Biochemist: The problem here is a mixed surface. Basic side chains sit beside acidic ones, with a few greasy residues between them, so a binder has to pair charges and bury hydrophobic surface within the same small footprint. The target is Ribonuclease P protein component 1 from Thermoplasma acidophilum, part of the enzyme that trims precursor tRNAs, and the binder is a nanobody.

Target sequence: MIYLDEFTGMEVSIVDSPNRSEIGRTGLVSFETKNTLEIDTGRKRIMIPKHLRKFRINGQFVDGDLINMRPEDRLREYRRILRDLRR
Starting nanobody: EVQLVESGGGLVQPGGSLRLSCAASGRTFNTIELGWFRQAPGKGRELVASINTVVGNTYYPDSVEGRFTISRDNAKRMVYLQMNSLRAEDTAVYYCAALVRVGIGVYEEYWGQGTQVTVSS

Co-folded model of the target and the binder:
């Protein structure tokens, strides 16, 4: 499950964002904090908030609000992530 | 809800071309991203093309860039995948997918049943 993976080094695209200028930006995840993804676009590194964003990471859709935590903490949040993904 | 139905798959020789179609119906108004994915036997599902409906940009992984083209016809609610210069490794079940915004920060994913593409001599 992509939500339990570390994203560093994976291909990422911003699919939806409250900031339209972010939509369509693509690159590699170079760093991840609790609240942001750093994306290396090849020209520069940009910091993108997770909140209210929808990403495509390694070809899978990722809801930014379900990963608004440090990568090492995602296992602790496992049940909450699965509950919020359950449809 | 959104329903997606793929068509156009089949058997083709290496170097050949196919055009896949995906008919969308239902509550498609808030679709923000459309894409094509493929899955070969024993492998994971991988993205091969996407188009953002808000800004219109497209994305292709390196494995298909220059050979595959995604397009859409909004009036007909159709999504297409033009596949050229096909190779044996393109053999897979191809799925149409839609990402629909159903609330602030809330999304639903819809998938078609898949259409088989086989590239063989």
């Amino acid at each position: 499950m992509i939500y339990l993976d570390e994203f560093t080094g994976m291909e990422v695209s911003i699919v939806d964002s409250p900031n339209r200028s972010e939509i369509g930006r693509t690159g590699l995840v170079s760093f991840e904090t609790k609240n942001t993804l750093e994306i290396d676009t090849g020209r520069k590194r940009i910091m993108i908030p997770k909140h209210l964003r929808k990403f495509r990471i390694n070809g899978q859709f990722v809801d930014g609000d379900l990963i608004n935590m440090r990568p090492e903490d995602r296992l602790r949040e496992y049940r909450r992530i699965l509950r919020d993904l359950r449809r | 809800e959104v329903q997606l139905v793929e068509s156009g798959g089949g058997l083709v020789q290496p170097g050949g071309s196919l055009r896949l179609s995906c008919a969308a119906s239902g509550r498609t108004f808030n679709t923000i991203e459309l894409g094509w994915f493929r899955q070969a036997p024993g492998k994971g599902r991988e993205l091969v093309a996407s188009i953002n409906t808000v800004v219109g940009n497209t994305y292709y992984p390196d494995s298909v860039e220059g050979r595959f083209t995604i397009s859409r016809d909004n009036a007909k609610r159709m999504v297409y995948l033009q596949m050229n210069s096909l190779r044996a490794e393109d053999t897979a079940v191809y799925y149409c997918a839609a990402l629909v915004r159903v609330g602030i920060g809330v999304y639903e994913e819809y998938w078609g049943q898949g259409t088989q593409v086989t590239v063989s001599s």

Structural biologist: One caution first: the structures, and the verdicts on binding drawn from them, are all computed, and none of it has been measured. In the starting model, the nanobody's Glu33 forms a salt bridge with the target's Arg56, Tyr107 hydrogen-bonds to the target's Asp16, and Val54 and Val55 cover the target's Ile23.

Biochemist: Begin in CDR3, with L99I. What does that mutation do?

Structural biologist: It is expected to be a weaker binder, so the starting design stands. Leu99 packs against the target's Lys54 and Phe61. With Ile99 the model settles on no reliable placement, so there are no new contacts to read. The two side chains are equally greasy and differ only in shape, which may be what matters.

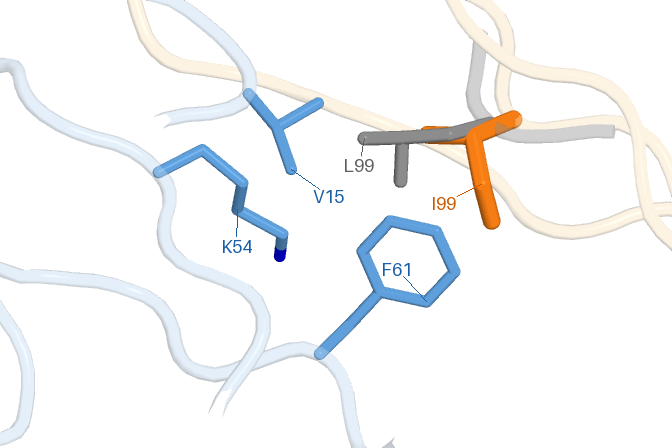
L99I in close-up, with the old side chain in gray, the new one in orange and the target's Val15, Lys54 and Phe61 in blue. In every panel, a dashed line is a polar contact in that particular model; the text goes by what most predictions agree on, which may be fewer bonds.

Biochemist: Now I32A, in CDR1.

Structural biologist: This one is predicted to diminish binding, and it is not kept. Ile32 lies against the target's Val15 and Asp16. Alanine is much smaller, so it probably leaves hydrophobic surface uncovered. The variant's pose is too uncertain to show what replaces those contacts.

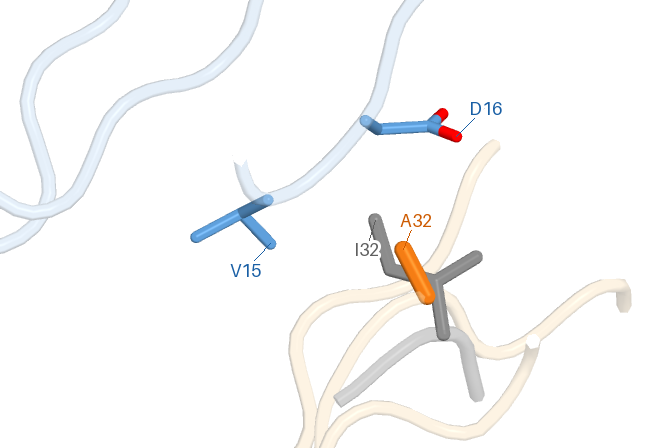
I32A in close-up, with the target's Val15 and Asp16.

Biochemist: Back to CDR3 for Y107W, one aromatic for another.

Structural biologist: Y107W is expected to be a far stronger binder, and it becomes the best design so far. Tyr107 hydrogen-bonds to the target's Asp16 and packs on Asp16 and Lys54. Trp107 keeps all of that and also reaches the target's Leu52, Arg53 and Asp63. A likely reason is the larger aromatic surface of tryptophan, gained without giving up the polar contact.

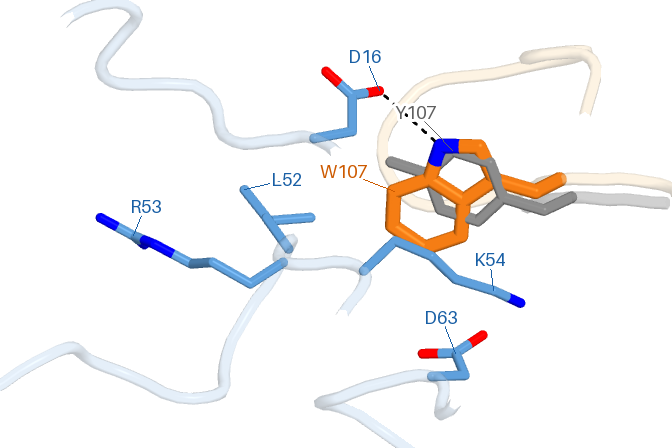
Y107W in close-up, with the target's Asp16, Leu52, Arg53, Lys54 and Asp63.

Biochemist: With Trp107 in place, consider N57T in CDR2.

Structural biologist: Binding is predicted to stay about the same, so Asn57 remains. In the Trp107 model, residue 57 only grazes the target's Gly24, and threonine does likewise. Trp107 loses its contact with the target's Leu52, but that brings no clear penalty. A position that touches so little probably has little influence.

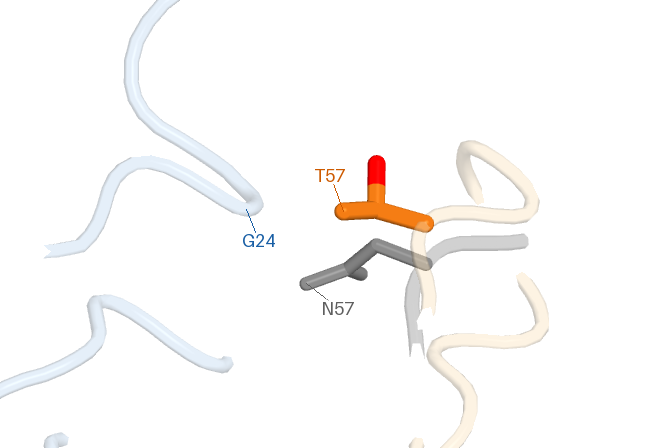
N57T in close-up, with the target's Gly24.

Biochemist: Then S50I, also in CDR2.

Structural biologist: It is predicted to diminish binding severely, and serine stays. Ser50 hydrogen-bonds to the target's Arg56. Isoleucine cannot make that bond and is bulkier, and either could be the trouble. The variant has no trustworthy pose to decide between them.

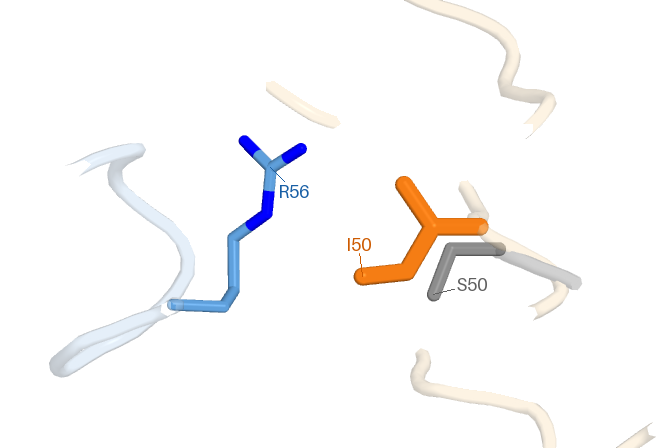
S50I in close-up, with the target's Arg56.

Biochemist: What about Y59L, further along CDR2?

Structural biologist: Y59L is expected to be a weaker binder, and the Trp107 design remains the best so far. Tyr59 hydrogen-bonds to the target's Glu11 and packs on Glu11 and Arg56. Leu59 merely brushes the target's Ser13 and Thr26. Leucine has no polar group to offer these charged neighbors, which plausibly explains the loss, even though the nanobody's Leu47 now packs on Arg56.

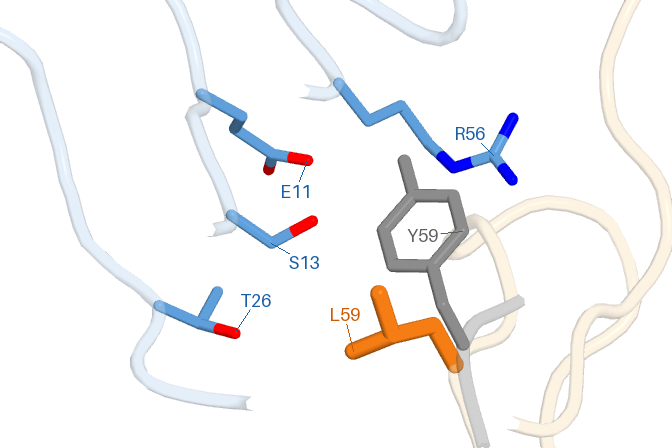
Y59L in close-up, with the target's Glu11, Ser13, Thr26 and Arg56.

Biochemist: Return to CDR1 for I32N, which puts a polar side chain at position 32.

Structural biologist: The mutation is expected to hurt badly, and it is dropped. Yet Asn32 still packs on the target's Asp16 and adds a hydrogen bond to it. Elsewhere the nanobody gains some contacts, such as Leu99 on the target's Val15, and loses others, including Ile104 on Leu52. The contact list alone does not account for so large a drop. One possible reason is the cost of burying a polar side chain where a greasy one sat.

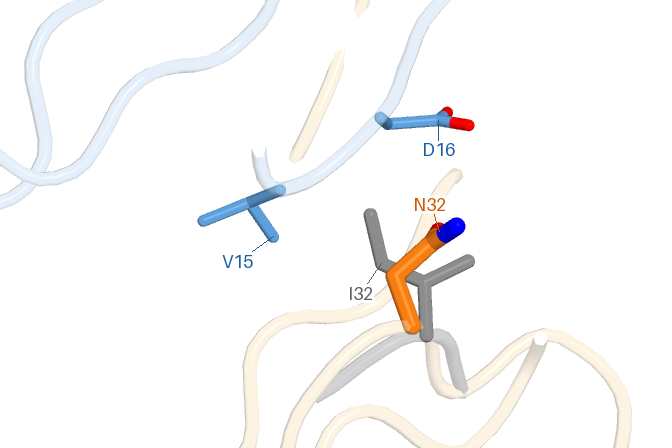
I32N in close-up, with the target's Val15 and Asp16.

Biochemist: And Y59D, which swaps the aromatic ring for an acid?

Structural biologist: No real change is predicted, so Tyr59 is retained. The variant gives up tyrosine's contacts with the target's Glu11, but Asp59 forms a salt bridge with the target's Arg56. The nanobody's Glu109 also pairs with Lys54, while Glu33 no longer packs on Phe61. The new charge pairing may roughly offset what is lost.

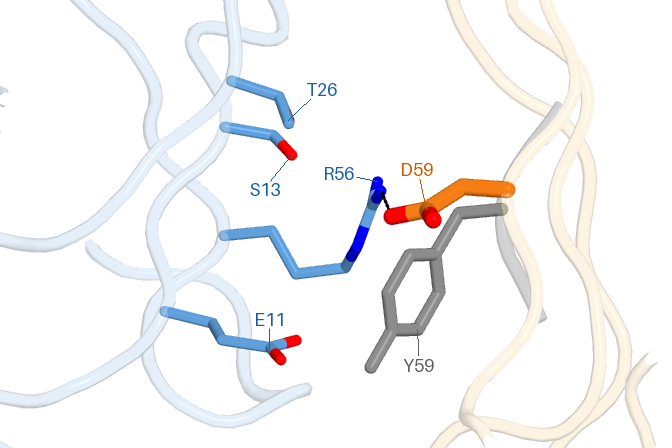
Y59D in close-up, with the target's Glu11, Ser13, Thr26 and Arg56.

Biochemist: Take S50E next, an acid at position 50.

Structural biologist: S50E is expected to be a much weaker binder, and it goes no further. On paper the chemistry looks good, because Glu50 replaces serine's hydrogen bond to the target's Arg56 with a salt bridge. However, the nanobody's Leu47 loses its packing on Gly59. Glutamate is considerably larger than serine, so crowding may outweigh the added charge pair.

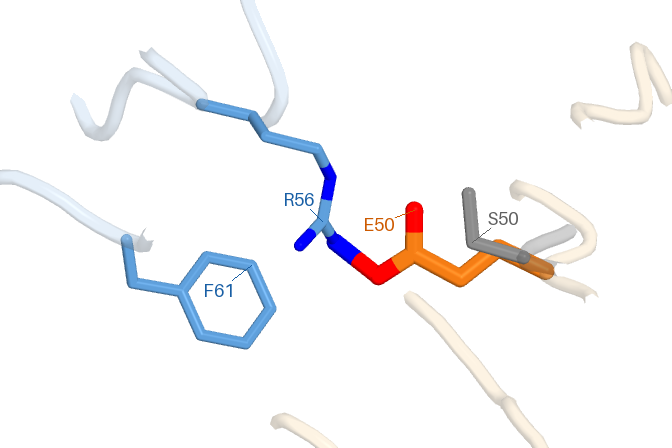
S50E in close-up, with the target's Arg56 and Phe61.

Biochemist: Now I104F in CDR3.

Structural biologist: Binding is predicted to be essentially unchanged, and Ile104 stays. Both side chains pack on the target's Leu52, so one hydrophobic group seems to serve about as well as the other. A hydrogen bond from the backbone of the nanobody's Val54 to the target's Arg20 disappears, without a clear effect on the prediction.

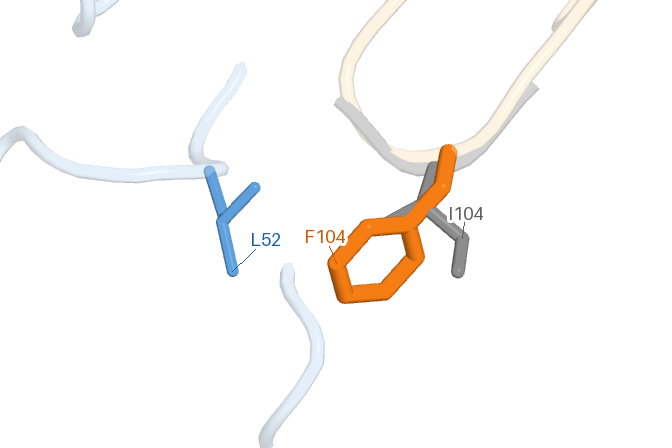
I104F in close-up, with the target's Leu52.

Biochemist: Right beside it is Gly105. What happens with G105K?

Structural biologist: It is predicted to diminish binding by a wide margin, so the glycine is kept. Gly105 makes only slight contact with the target's Leu52 and Asp63. Lys105 packs on Leu52, but Ile104 loses its own contact there, and Tyr59 loses its hydrogen bond to Glu11 and its packing on Arg56. A long side chain probably does not fit here without disturbing its neighbors.

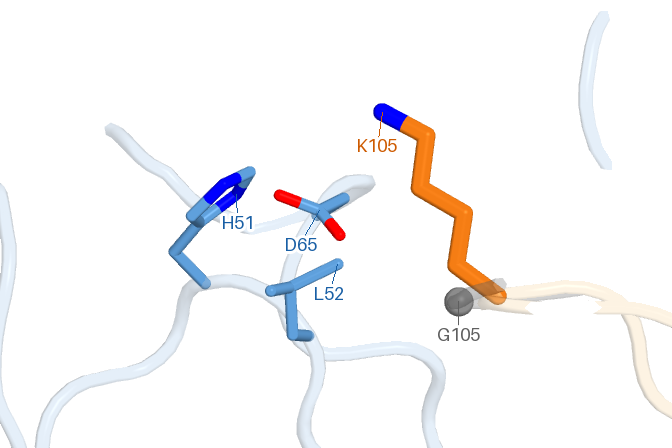
G105K in close-up, with the target's His51, Leu52 and Asp65.

Biochemist: G105R keeps the positive charge but changes the group that carries it.

Structural biologist: G105R is also expected to be a weaker binder, though the predicted loss is less severe than with lysine. It is not carried forward. Arg105 again covers the target's Leu52 while Ile104 lets go of it. The nanobody's Leu47 shifts from Gly59 to Arg56, and Asn57 gains a hydrogen bond to the backbone of Gly24. Size again looks like the likelier problem, since the new contacts do not make up the difference.

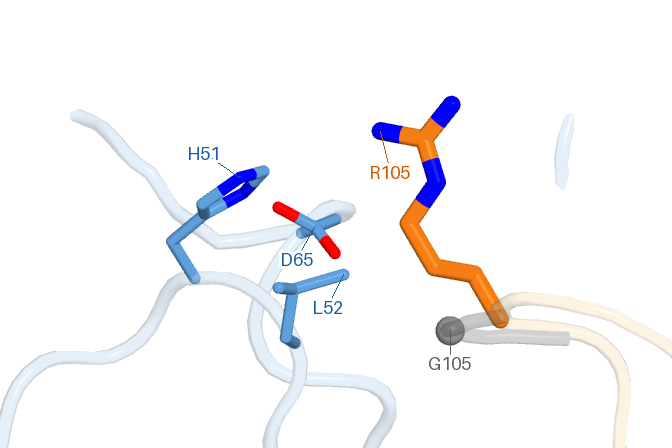
G105R in close-up, with the target's His51, Leu52 and Asp65.

Biochemist: In CDR1, what does E33I do?

Structural biologist: It is expected to hurt badly, and Glu33 remains. That glutamate packs on the target's Val15 and Phe61 and forms a salt bridge with Arg56. With isoleucine, the nanobody is modelled in a different pose, where Ile33 lies against the target's Tyr78 and Leu82. Losing the negative charge that pairs with Arg56 is a reasonable explanation.

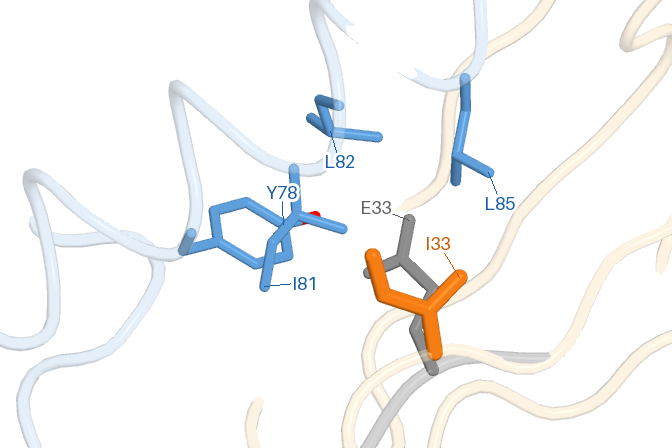
E33I in close-up, with the old binder laid onto the new pose and the target's Tyr78, Ile81, Leu82 and Leu85.

Biochemist: And E33L, at the same position?

Structural biologist: Another large drop in binding is predicted, and the best design so far does not change. Leucine, like isoleucine, cannot pair with the target's Arg56. Here the model offers no dependable pose, so what Leu33 touches is unknown.

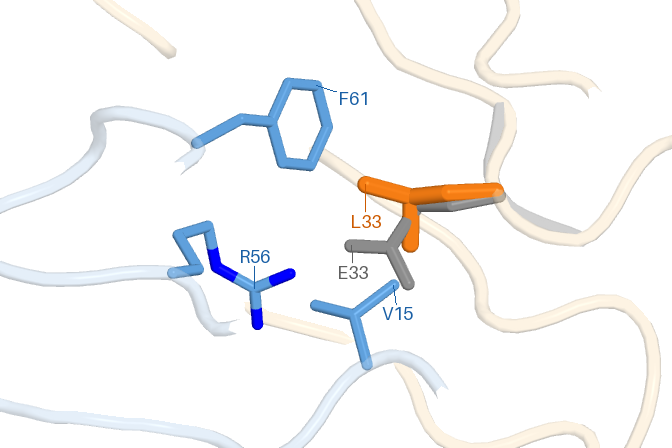
E33L in close-up, laid onto the earlier design's pose, with the target's Val15, Arg56 and Phe61.

Biochemist: The other CDR3 acid is Glu109. Consider E109Y.

Structural biologist: E109Y is expected to be a far weaker binder, so the glutamate stays. Both side chains pack on the target's Phe61, so that contact cannot explain the result. The changes appear elsewhere: Val54 loses its backbone hydrogen bond to Arg20, and Tyr59 loses its hydrogen bond to Glu11. Removing a negative charge near the target's Lys54 may also contribute.

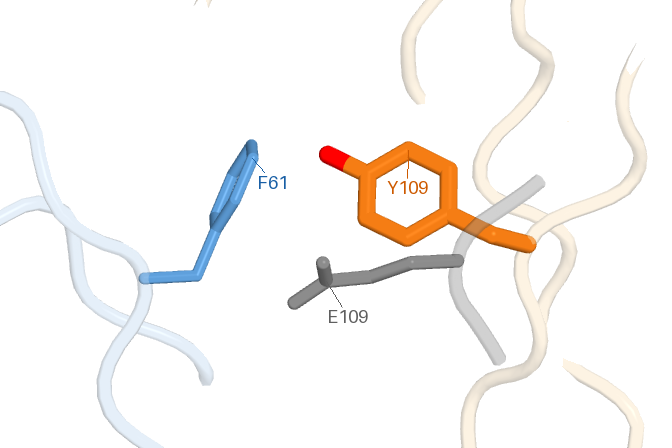
E109Y in close-up, with the target's Phe61.

Biochemist: One more side chain at position 50: S50Q, polar but uncharged.

Structural biologist: It is predicted to diminish binding greatly, and Ser50 is kept. Glutamine can still form hydrogen bonds, so polarity alone does not rescue this position. Like isoleucine and glutamate, it is larger than serine, which points toward limited space. No confident pose emerges to test that idea.

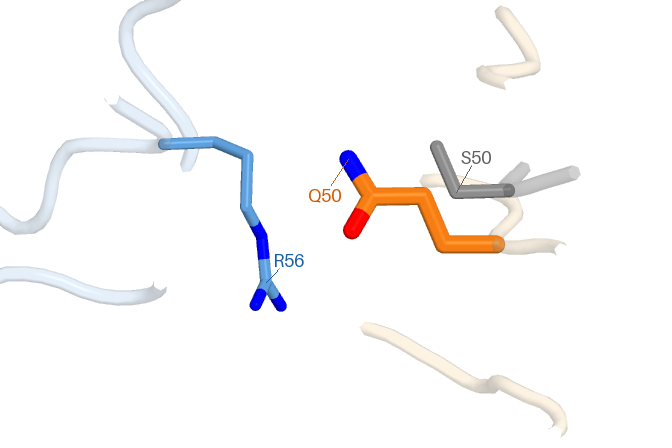
S50Q in close-up, with the target's Arg56.

Biochemist: Y59R places a positive charge where aspartate placed a negative one.

Structural biologist: Y59R is expected to be a weaker binder, and tyrosine holds its place. Arg59 forms a salt bridge with the target's Glu11 and packs on Thr26, and the nanobody's Glu109 pairs with Lys54. Against that, Ser50 loses its hydrogen bond to Arg56, and Glu33 loses its packing on Phe61. Bringing a positive charge close to the target's Arg56 may be part of the cost.

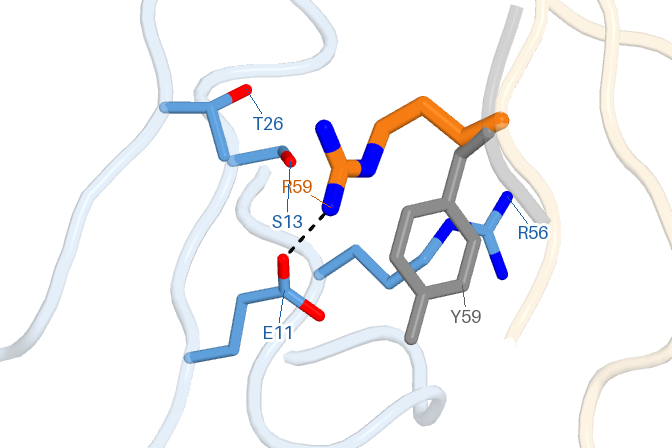
Y59R in close-up, with the target's Glu11, Ser13, Thr26 and Arg56.

Biochemist: Then G105I, a greasy side chain in place of the glycine.

Structural biologist: The mutation is expected to hurt badly, and it is set aside. Ile105 packs on the target's Leu52, yet Ile104 loses that same residue, Val54 comes off Ile23, and Leu47 leaves Gly59 for Arg56. Lysine, arginine and isoleucine differ in charge and polarity, but all are much bigger than glycine, so size is the simplest shared explanation.

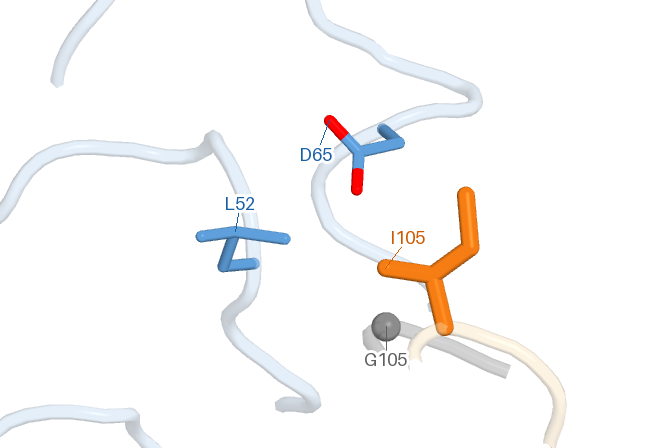
G105I in close-up, with the target's Leu52 and Asp65.

Biochemist: Now L99I again, this time with Trp107 rather than Tyr107 beside it in the loop.

Structural biologist: In this setting it is predicted to boost binding, and it becomes the best design so far. Ile99 keeps its packing on the target's Phe61 but loses Lys54. The nanobody's Phe37 and Leu47 now join it on Phe61, and Tyr59 packs on Gly59. The price is three hydrogen bonds: Ser50 to Arg56, the Val54 backbone to Arg20, and Tyr59 to Glu11. Greater hydrophobic burial around Phe61 may outweigh them. Why the same mutation is unfavorable beside Tyr107 cannot be read from the contacts.

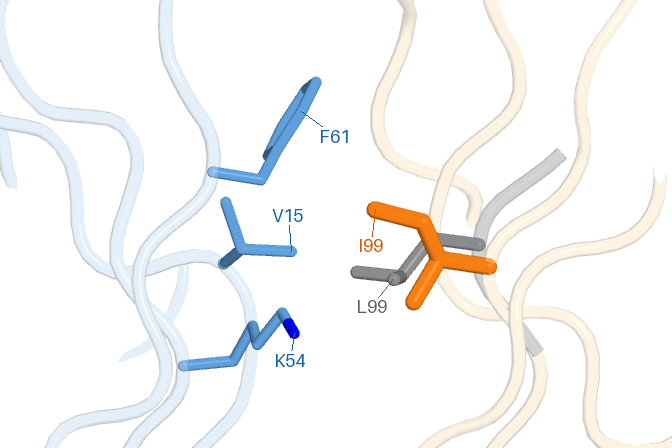
L99I in close-up on the Trp107 design, with the target's Val15, Lys54 and Phe61.

Biochemist: Which design does that leave as the overall best?

Structural biologist: The one carrying Y107W + L99I. It is predicted to be a much stronger binder than the starting nanobody, although confidence in its modelled interface is only moderate.

Final nanobody: EVQLVESGGGLVQPGGSLRLSCAASGRTFNTIELGWFRQAPGKGRELVASINTVVGNTYYPDSVEGRFTISRDNAKRMVYLQMNSLRAEDTAVYYCAAIVRVGIGVWEEYWGQGTQVTVSS

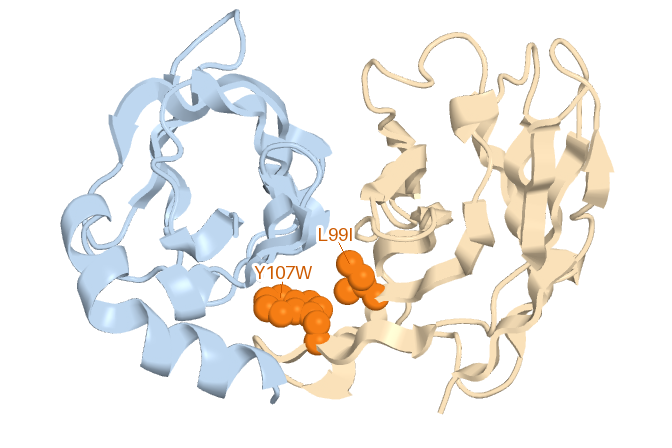
The whole final complex, with the target in pale blue, the nanobody in pale orange and the side chains that differ from the start as orange spheres.

Biochemist: So what does this target want from a binder?

Structural biologist: The predictions favor a large aromatic at position 107, where tryptophan spans the target's Asp16, Leu52, Arg53, Lys54 and Asp63. Around the target's Phe61 they favor hydrophobic packing. Isoleucine suits position 99 there, but only once Trp107 is present. Position 32 also calls for a sizeable greasy side chain, since both alanine and asparagine are predicted to do worse.

Acids matter at 33 and 109, where every replacement tried is expected to cost a great deal. The reason is less certain than the pattern, because the final model no longer shows the salt bridge between Glu33 and the target's Arg56. Tyrosine is a sound choice at 59. Aspartate looks equivalent there, while leucine and arginine look worse.

The clearest thing to avoid is bulk at positions 50 and 105. Serine and glycine are favored there over every larger side chain tried, even one that forms a new salt bridge. Positions 57 and 104 seem more forgiving, at least toward threonine and phenylalanine respectively. The broader lesson is that a new contact is worth having only if its neighbors keep theirs, and that a mutation rejected in one background may deserve another look when a nearby residue changes.